# Mutations in a nanobody designed against proteasome assembly chaperone 3

Target, proteasome assembly chaperone 3: MEGKPLLTSKQKTEVVCGVPTQVVCTSFNSHILVVVTQFGKMGTLVSLEPSTVAGDISKPVLTTKVLLGQDEPLIHVFAKNLVTFVSQEAGNRAVLLALAVKDRSVEGLKALKEVIQSCQVQ

Starting nanobody (VHH): QVQLVESGGGMVQPGGSLRLSCAASGFTISEALMSWVRRAPGKGPEWVSTILAPINLKYYADSVKGRFTISRDNAKNTLYLQMNSLKPEDTALYYCAAVLMEDLRLHWGQGTQVTVSS

Predicted structure:
């Protein structure tokens, strides 16, 4: 009986485009939790589940739903762009994303992806 | 079968305190994102607080920061909300909500009423 888990979560705080940003990645048995938040807020909670409809194993399509928070027009596209690689590198596990970042720019997206990459868990 | 049962609501004077409980069954709360959401009369749902397992990161709406504390007891599979310095605007039906990592579905309890008035 193993009573001491080694590591199930990584977290990092970085300044992203001038704003202190917390990133947390936690591996659960079947899913990955990614938290990207500013100012101590959870933000919008988005689920991203792989789809088999396309049939393309090399480029799985993620289906997004807003579970809590405002379902703004760009959140689905931003969430997919931000964490699709997390799902892909974790054997197509679904991702639960808590996102509290206002900046939707390409520059901001690239910076956030780098921080998430440095926090990846398997 | 997933179930969430809230309790601990009631009537209290302004400035008072209450502790809400949410007993969970059918899943382990340490494997879920657990939240409190409230609905005041005539208003839509307002997110109050979330606790993330296993690392116990806690998040609060601005309207409750410094007054409310979310916590959990994994051995009892129970989520708590300690509400201090209560105000009339905290009057609402308080729901426990869970997103299970197993299915990424949002599950709700039936709610417990909190009424803050003189």

Residues are numbered sequentially along each chain, not by an antibody scheme. All structures and outcomes were computed predictions, untested by experiment.

The site centred on target strands bearing hydrophobic residues, including V24, L33, V35, L45, L67, L68 and L96. Target loops added F28, S30 and H31 in one region and F39 through M42 in another.

In the starting design, the binder's CDR2 lay against target V24, T26, V35 and the G40–M42 stretch, while CDR3 covered target F28, H31, L33, L67 and L96. The framework also took part, with W47 on target M42, W108 on target L68 and D62 in a salt bridge with target K41. Each variant was made from the current lead, initially this design, and compared with it.

## Variant 1: S35->T

Carrying S35->T, the binder was predicted to bind much like the current lead. This CDR1 serine only grazed target L68, whereas threonine, one methyl group larger, packed against it. The added contact brought no evident benefit, and serine stayed.

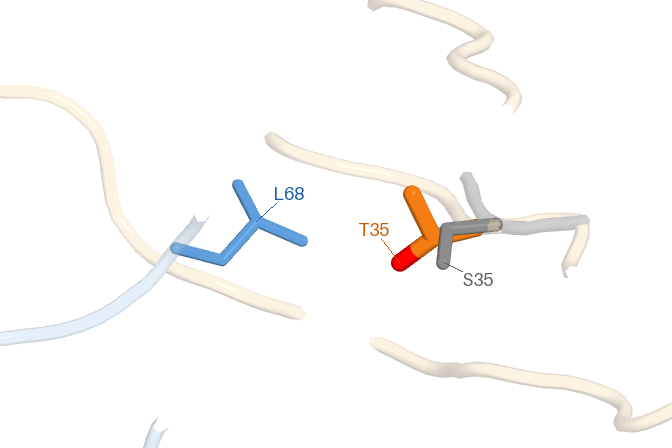
S35->T beside target L68, with the old side chain gray, the new one orange and the target blue. Throughout, dashed lines are the polar contacts of just the one model drawn; only those that persist from model to model count as bonds in the text.

## Variant 2: T50->L

T50->L was classed as roughly neutral for predicted affinity. Both side chains rested on target M42 from CDR2. Although binder W47 gained contacts with target L45 and L68, the larger residue seemed merely tolerated and was not kept.

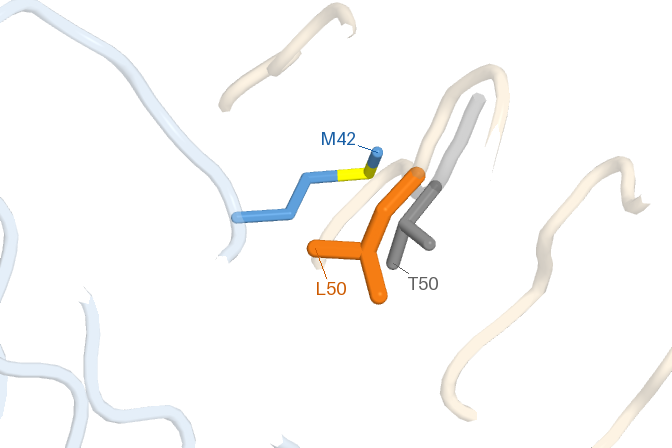
T50->L beside target M42.

## Variant 3: Y59->E

Due to Y59->E, the modelled interaction was undermined. The CDR2 tyrosine had hydrogen-bonded to target Q22 and lain across T37, G40, K41 and M42. Glutamate could not be placed reliably, so loss of the ring's broad packing was only a plausible explanation. Tyrosine stayed.

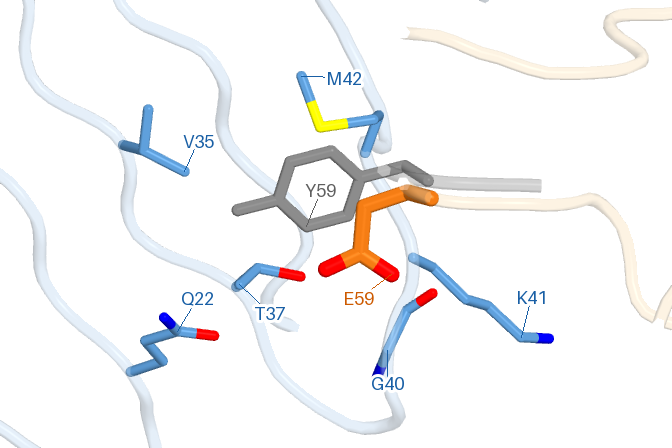
Y59->E among target Q22, T37 and G40–M42.

## Variant 4: D103->T

The D103->T variant gained predicted affinity and became the current lead. In CDR3, aspartate had skimmed target H31 and E49; threonine skimmed only E49, against which binder L104 now packed. Removing a negative charge near the target's glutamate may have eased repulsion, which can act without close contact.

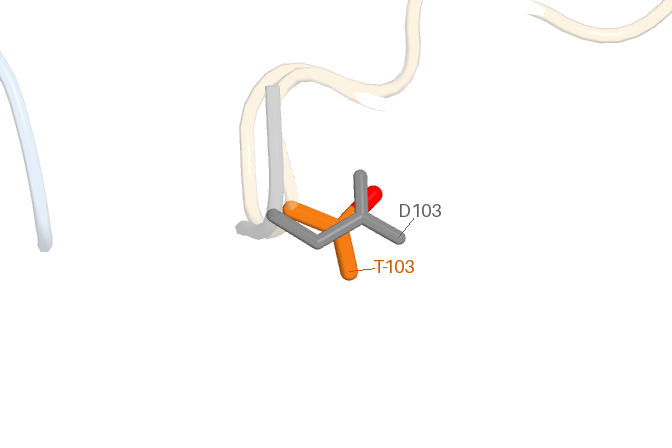
D103->T, with no target residue near enough to be drawn.

## Variant 5: Y59->I

Of the current lead and the Y59->I variant, the better predicted binder was the lead, which stayed. Isoleucine held on to target G40, K41 and M42 but lost T37. Binder L57 also left target V24, though I55 gained that contact. Hydrophobicity alone apparently could not replace tyrosine's reach and flat shape.

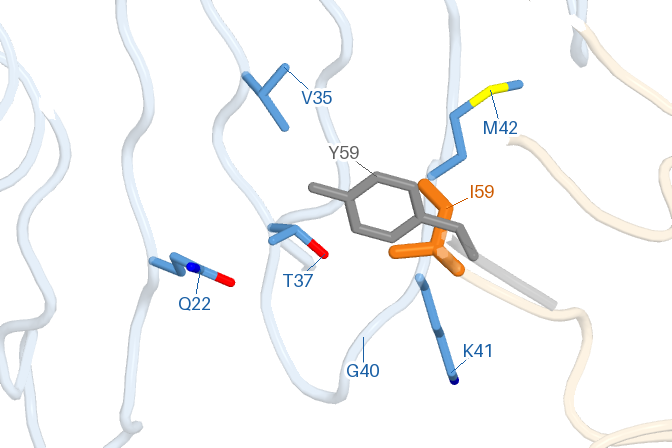
Y59->I among target T37 and G40–M42.

## Variant 6: L104->N

As I read the prediction, L104->N was a loss for binding. The CDR3 leucine had nestled against target H31, S47, E49 and L96. Asparagine made hydrogen bonds to H31 and S47 but gave up L96. Polar groups must shed water to pair at an interface, so the new bonds probably did not repay the lost hydrophobic contact. Leucine was retained.

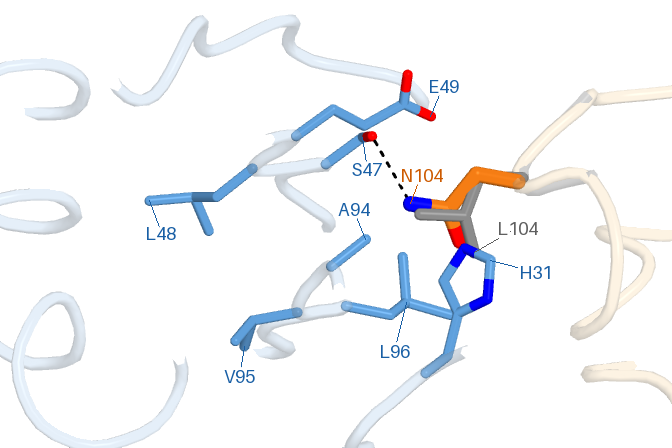
L104->N among target H31, S47, E49 and L96.

## Variant 7: L52->I

Carrying L52->I, the binder was predicted to bind better than the current lead and replaced it, with D103->T retained. Leucine had packed against target L33 and V35, which isoleucine only brushed, while binder I55 gained contact with target T26. Branching nearer the backbone may have settled CDR2 differently, but the contacts did not clearly explain the gain.

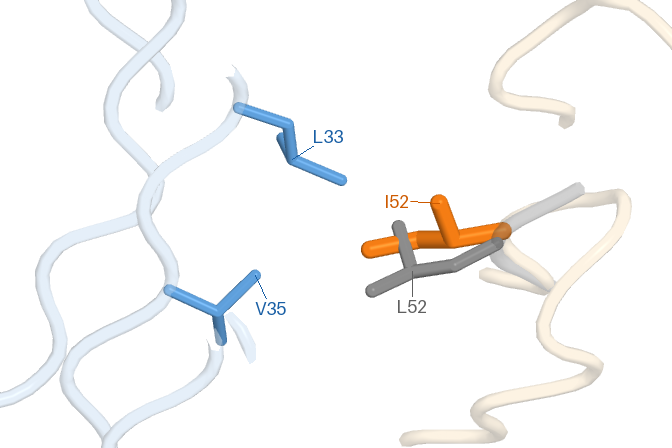
L52->I beside target L33 and V35.

## Variant 8: Y59->R

The prediction classed Y59->R as strongly affinity-reducing, and it was dropped. Arginine hydrogen-bonded to target Q22 and T37 and still met G40–M42. However, tyrosine's packing against target V35 and T37 disappeared, as did that of binder L57 against target V24. A flexible, charged chain near target K41 was probably a poor substitute for a ring.

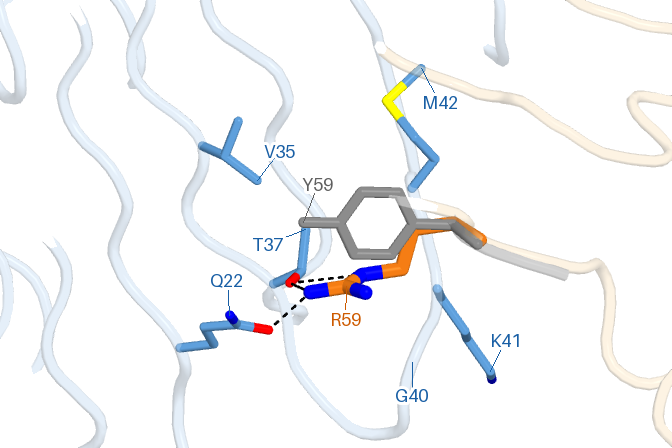
Y59->R among target Q22, V35, T37 and K41.

## Variant 9: Y59->N

Due to Y59->N, the computed interaction was severely weakened, and the lead stood. Asparagine bonded to the backbone of target G40 and touched K41 and M42, but fell short of V35 and T37. Binder L57 again lost target V24, suggesting that tyrosine also helped to position this neighbour.

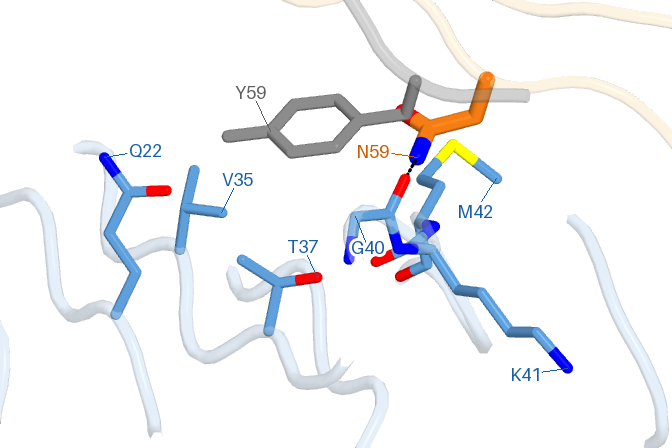
Y59->N among target V35, T37 and G40–M42.

## Variant 10: E102->H

The E102->H variant lost predicted affinity and was set aside. Both residues made only glancing contact from CDR3 with target S30 and H31. Elsewhere, binder W47 lost its contact with target K41, but the local contacts offered no explanation.

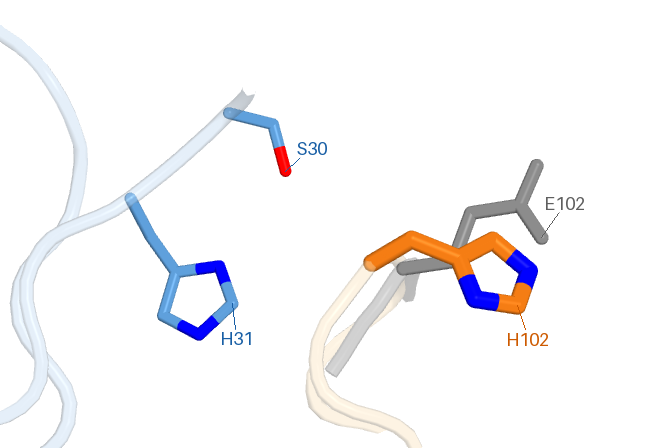
E102->H beside target S30 and H31.

## Variant 11: P54->A

Between the current lead and the P54->A variant, the better predicted binder was by far the variant. The CDR2 proline had touched target L7 and F28, and alanine kept only F28. Binder L33, in CDR1, now reached target L33 and L96, and Y59 regained its hydrogen bond to target Q22. Binder I55 lost target T26, and M101 lost its backbone bond to target H31.

Removing proline's rigid ring may have let the binder sit better on the hydrophobic strands. P54->A joined L52->I and D103->T in the new lead.

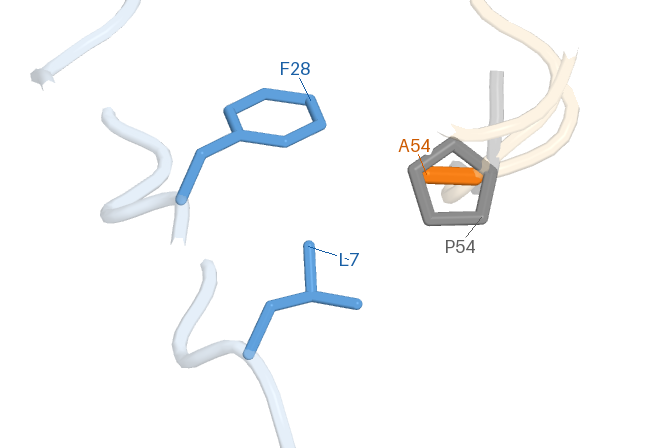
P54->A beside target L7 and F28.

## Variant 12: L57->R

To my eye, L57->R was a large loss for predicted binding. This CDR2 position traded packing against target V24 for a hydrogen bond to target Q11, and binder L33 lost target L33 and L96. The exposed valine presumably suited a nonpolar partner better, and leucine stayed.

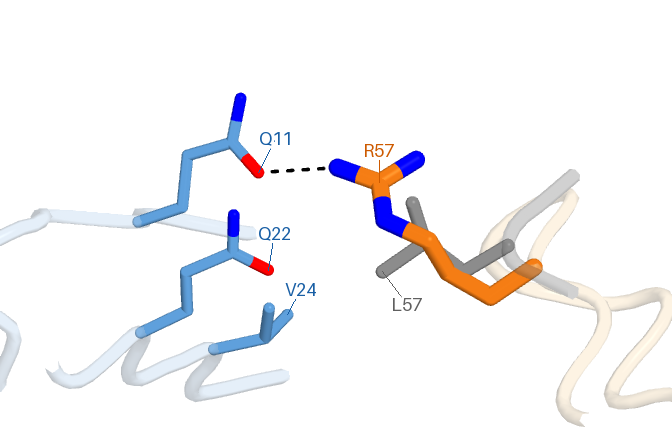
L57->R among target Q11, Q22 and V24.

## Variant 13: E31->D

Carrying E31->D, the binder was expected to bind about as well as the current lead, which stayed. Either CDR1 acid only grazed target F28, so shortening it while keeping the charge probably mattered little. Binder M101 lost a backbone hydrogen bond to target S30 without evident cost.

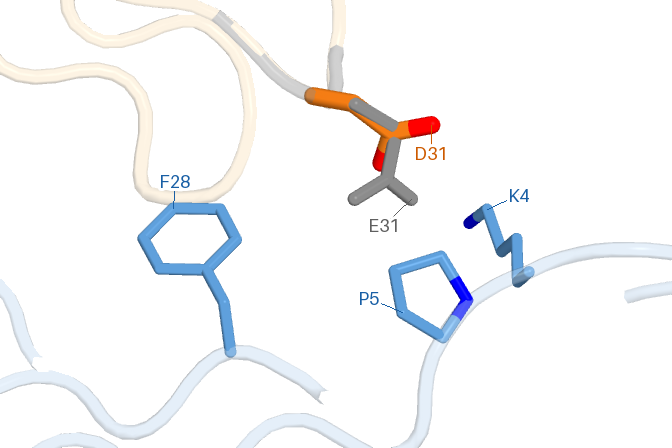
E31->D near target K4, P5 and F28.

## Variant 14: L104->Y

L104->Y was computed to be strongly affinity-reducing and was not kept. Tyrosine bonded to the backbone of target S30 and reached A94, but lost leucine's contacts with S47 and L96. Binder L33 also came away from target L33 and L96. The ring may have been too bulky for leucine's place.

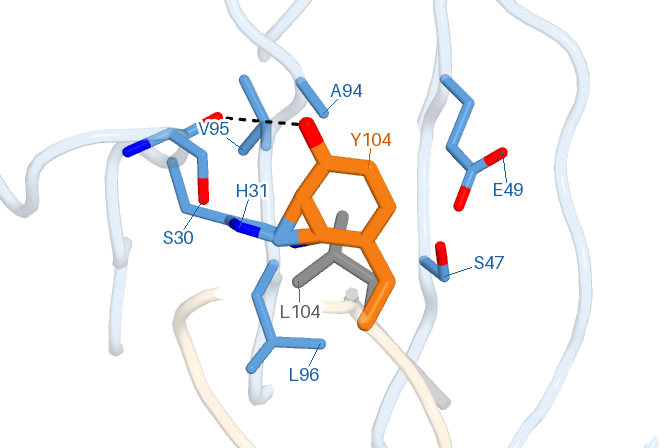
L104->Y among target S30, S47, A94 and L96.

## Variant 15: Y59->N

Due to Y59->N, now made in the lead containing A54, the modelled interaction was again severely undermined. Tyrosine's bond to target Q22 and its packing against G40–M42 gave way to faint contacts with T37, G40 and K41. Binder L33 and L57 lost hydrophobic contacts too. The preference for tyrosine thus held in both backgrounds, and it stayed.

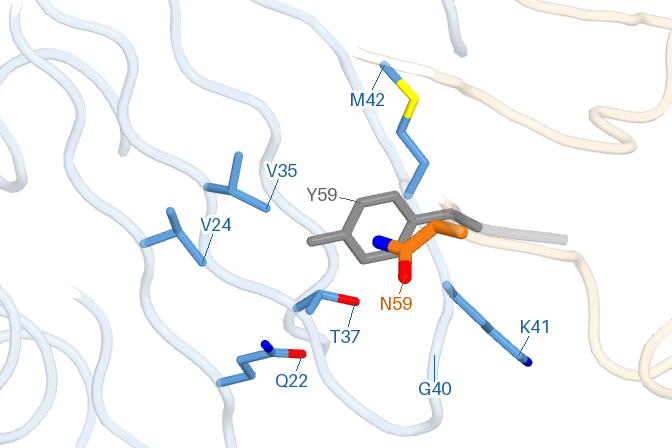
Y59->N among target Q22, V24, T37 and G40–M42.

## Variant 16: L104->R

The L104->R variant lost predicted affinity and was dropped. Arginine formed a salt bridge with target E49 and a hydrogen bond to S30, yet target L96 lost contact with binder positions 104, 33 and 99. Every replacement for L104 had gained polar bonds while abandoning L96, suggesting that the hydrophobic contact mattered more.

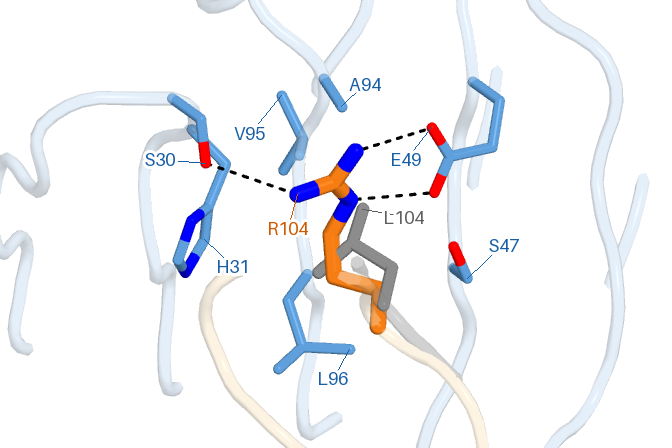
L104->R among target S30, E49 and L96.

## Variant 17: M101->L

Of the current lead and the M101->L variant, the lead was much the better predicted binder and was kept. The CDR3 methionine had spanned target F28, H31, L33 and L96. Leucine kept only F28 and H31, and the backbone bond shifted from target S30 to H31. Binder L33 and V99 also lost target L96. Methionine's longer, unbranched chain probably reached where leucine could not.

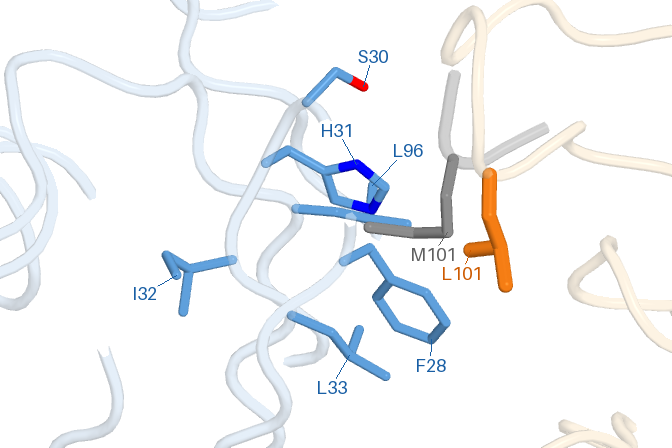
M101->L among target F28, H31, L33 and L96.

## The final design and what the target wants

The best design combined L52->I, P54->A and D103->T. It was predicted to bind far better than the start, with a confidently modelled interface.

Final sequence: QVQLVESGGGMVQPGGSLRLSCAASGFTISEALMSWVRRAPGKGPEWVSTIIAAINLKYYADSVKGRFTISRDNAKNTLYLQMNSLKPEDTALYYCAAVLMETLRLHWGQGTQVTVSS

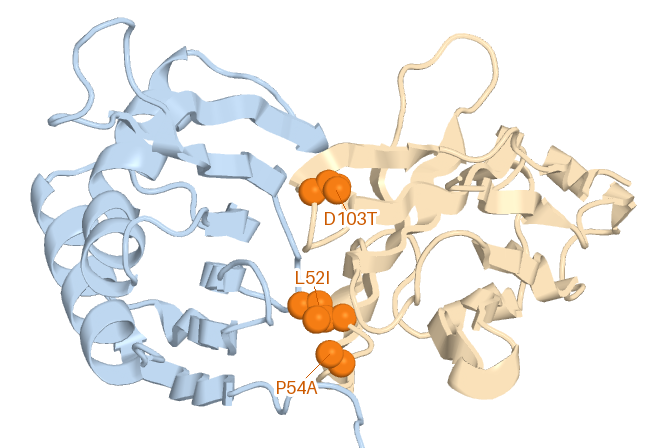
The final complex, with the target pale blue, the binder pale orange and the side chains changed from the start as orange spheres.

The predictions favored well-fitted hydrophobic cover of the target's strands. In CDR3, that meant a long, flexible methionine at 101 reaching target L33 and L96, and a leucine at 104 also meeting L96. In CDR2, it meant tyrosine at 59 against target G40–M42 and leucine at 57 on target V24.

Around these anchors, they favored a small alanine over proline at binder position 54, isoleucine over leucine at 52, glutamate over histidine at 102, and neutral threonine over aspartate at 103, near target E49. Binder positions 31, 35 and 50 each tolerated the one change tried. The predictions argued against shortening M101, removing the ring of Y59, or exchanging packing at 57, 59 or 104 for hydrogen bonds or a salt bridge.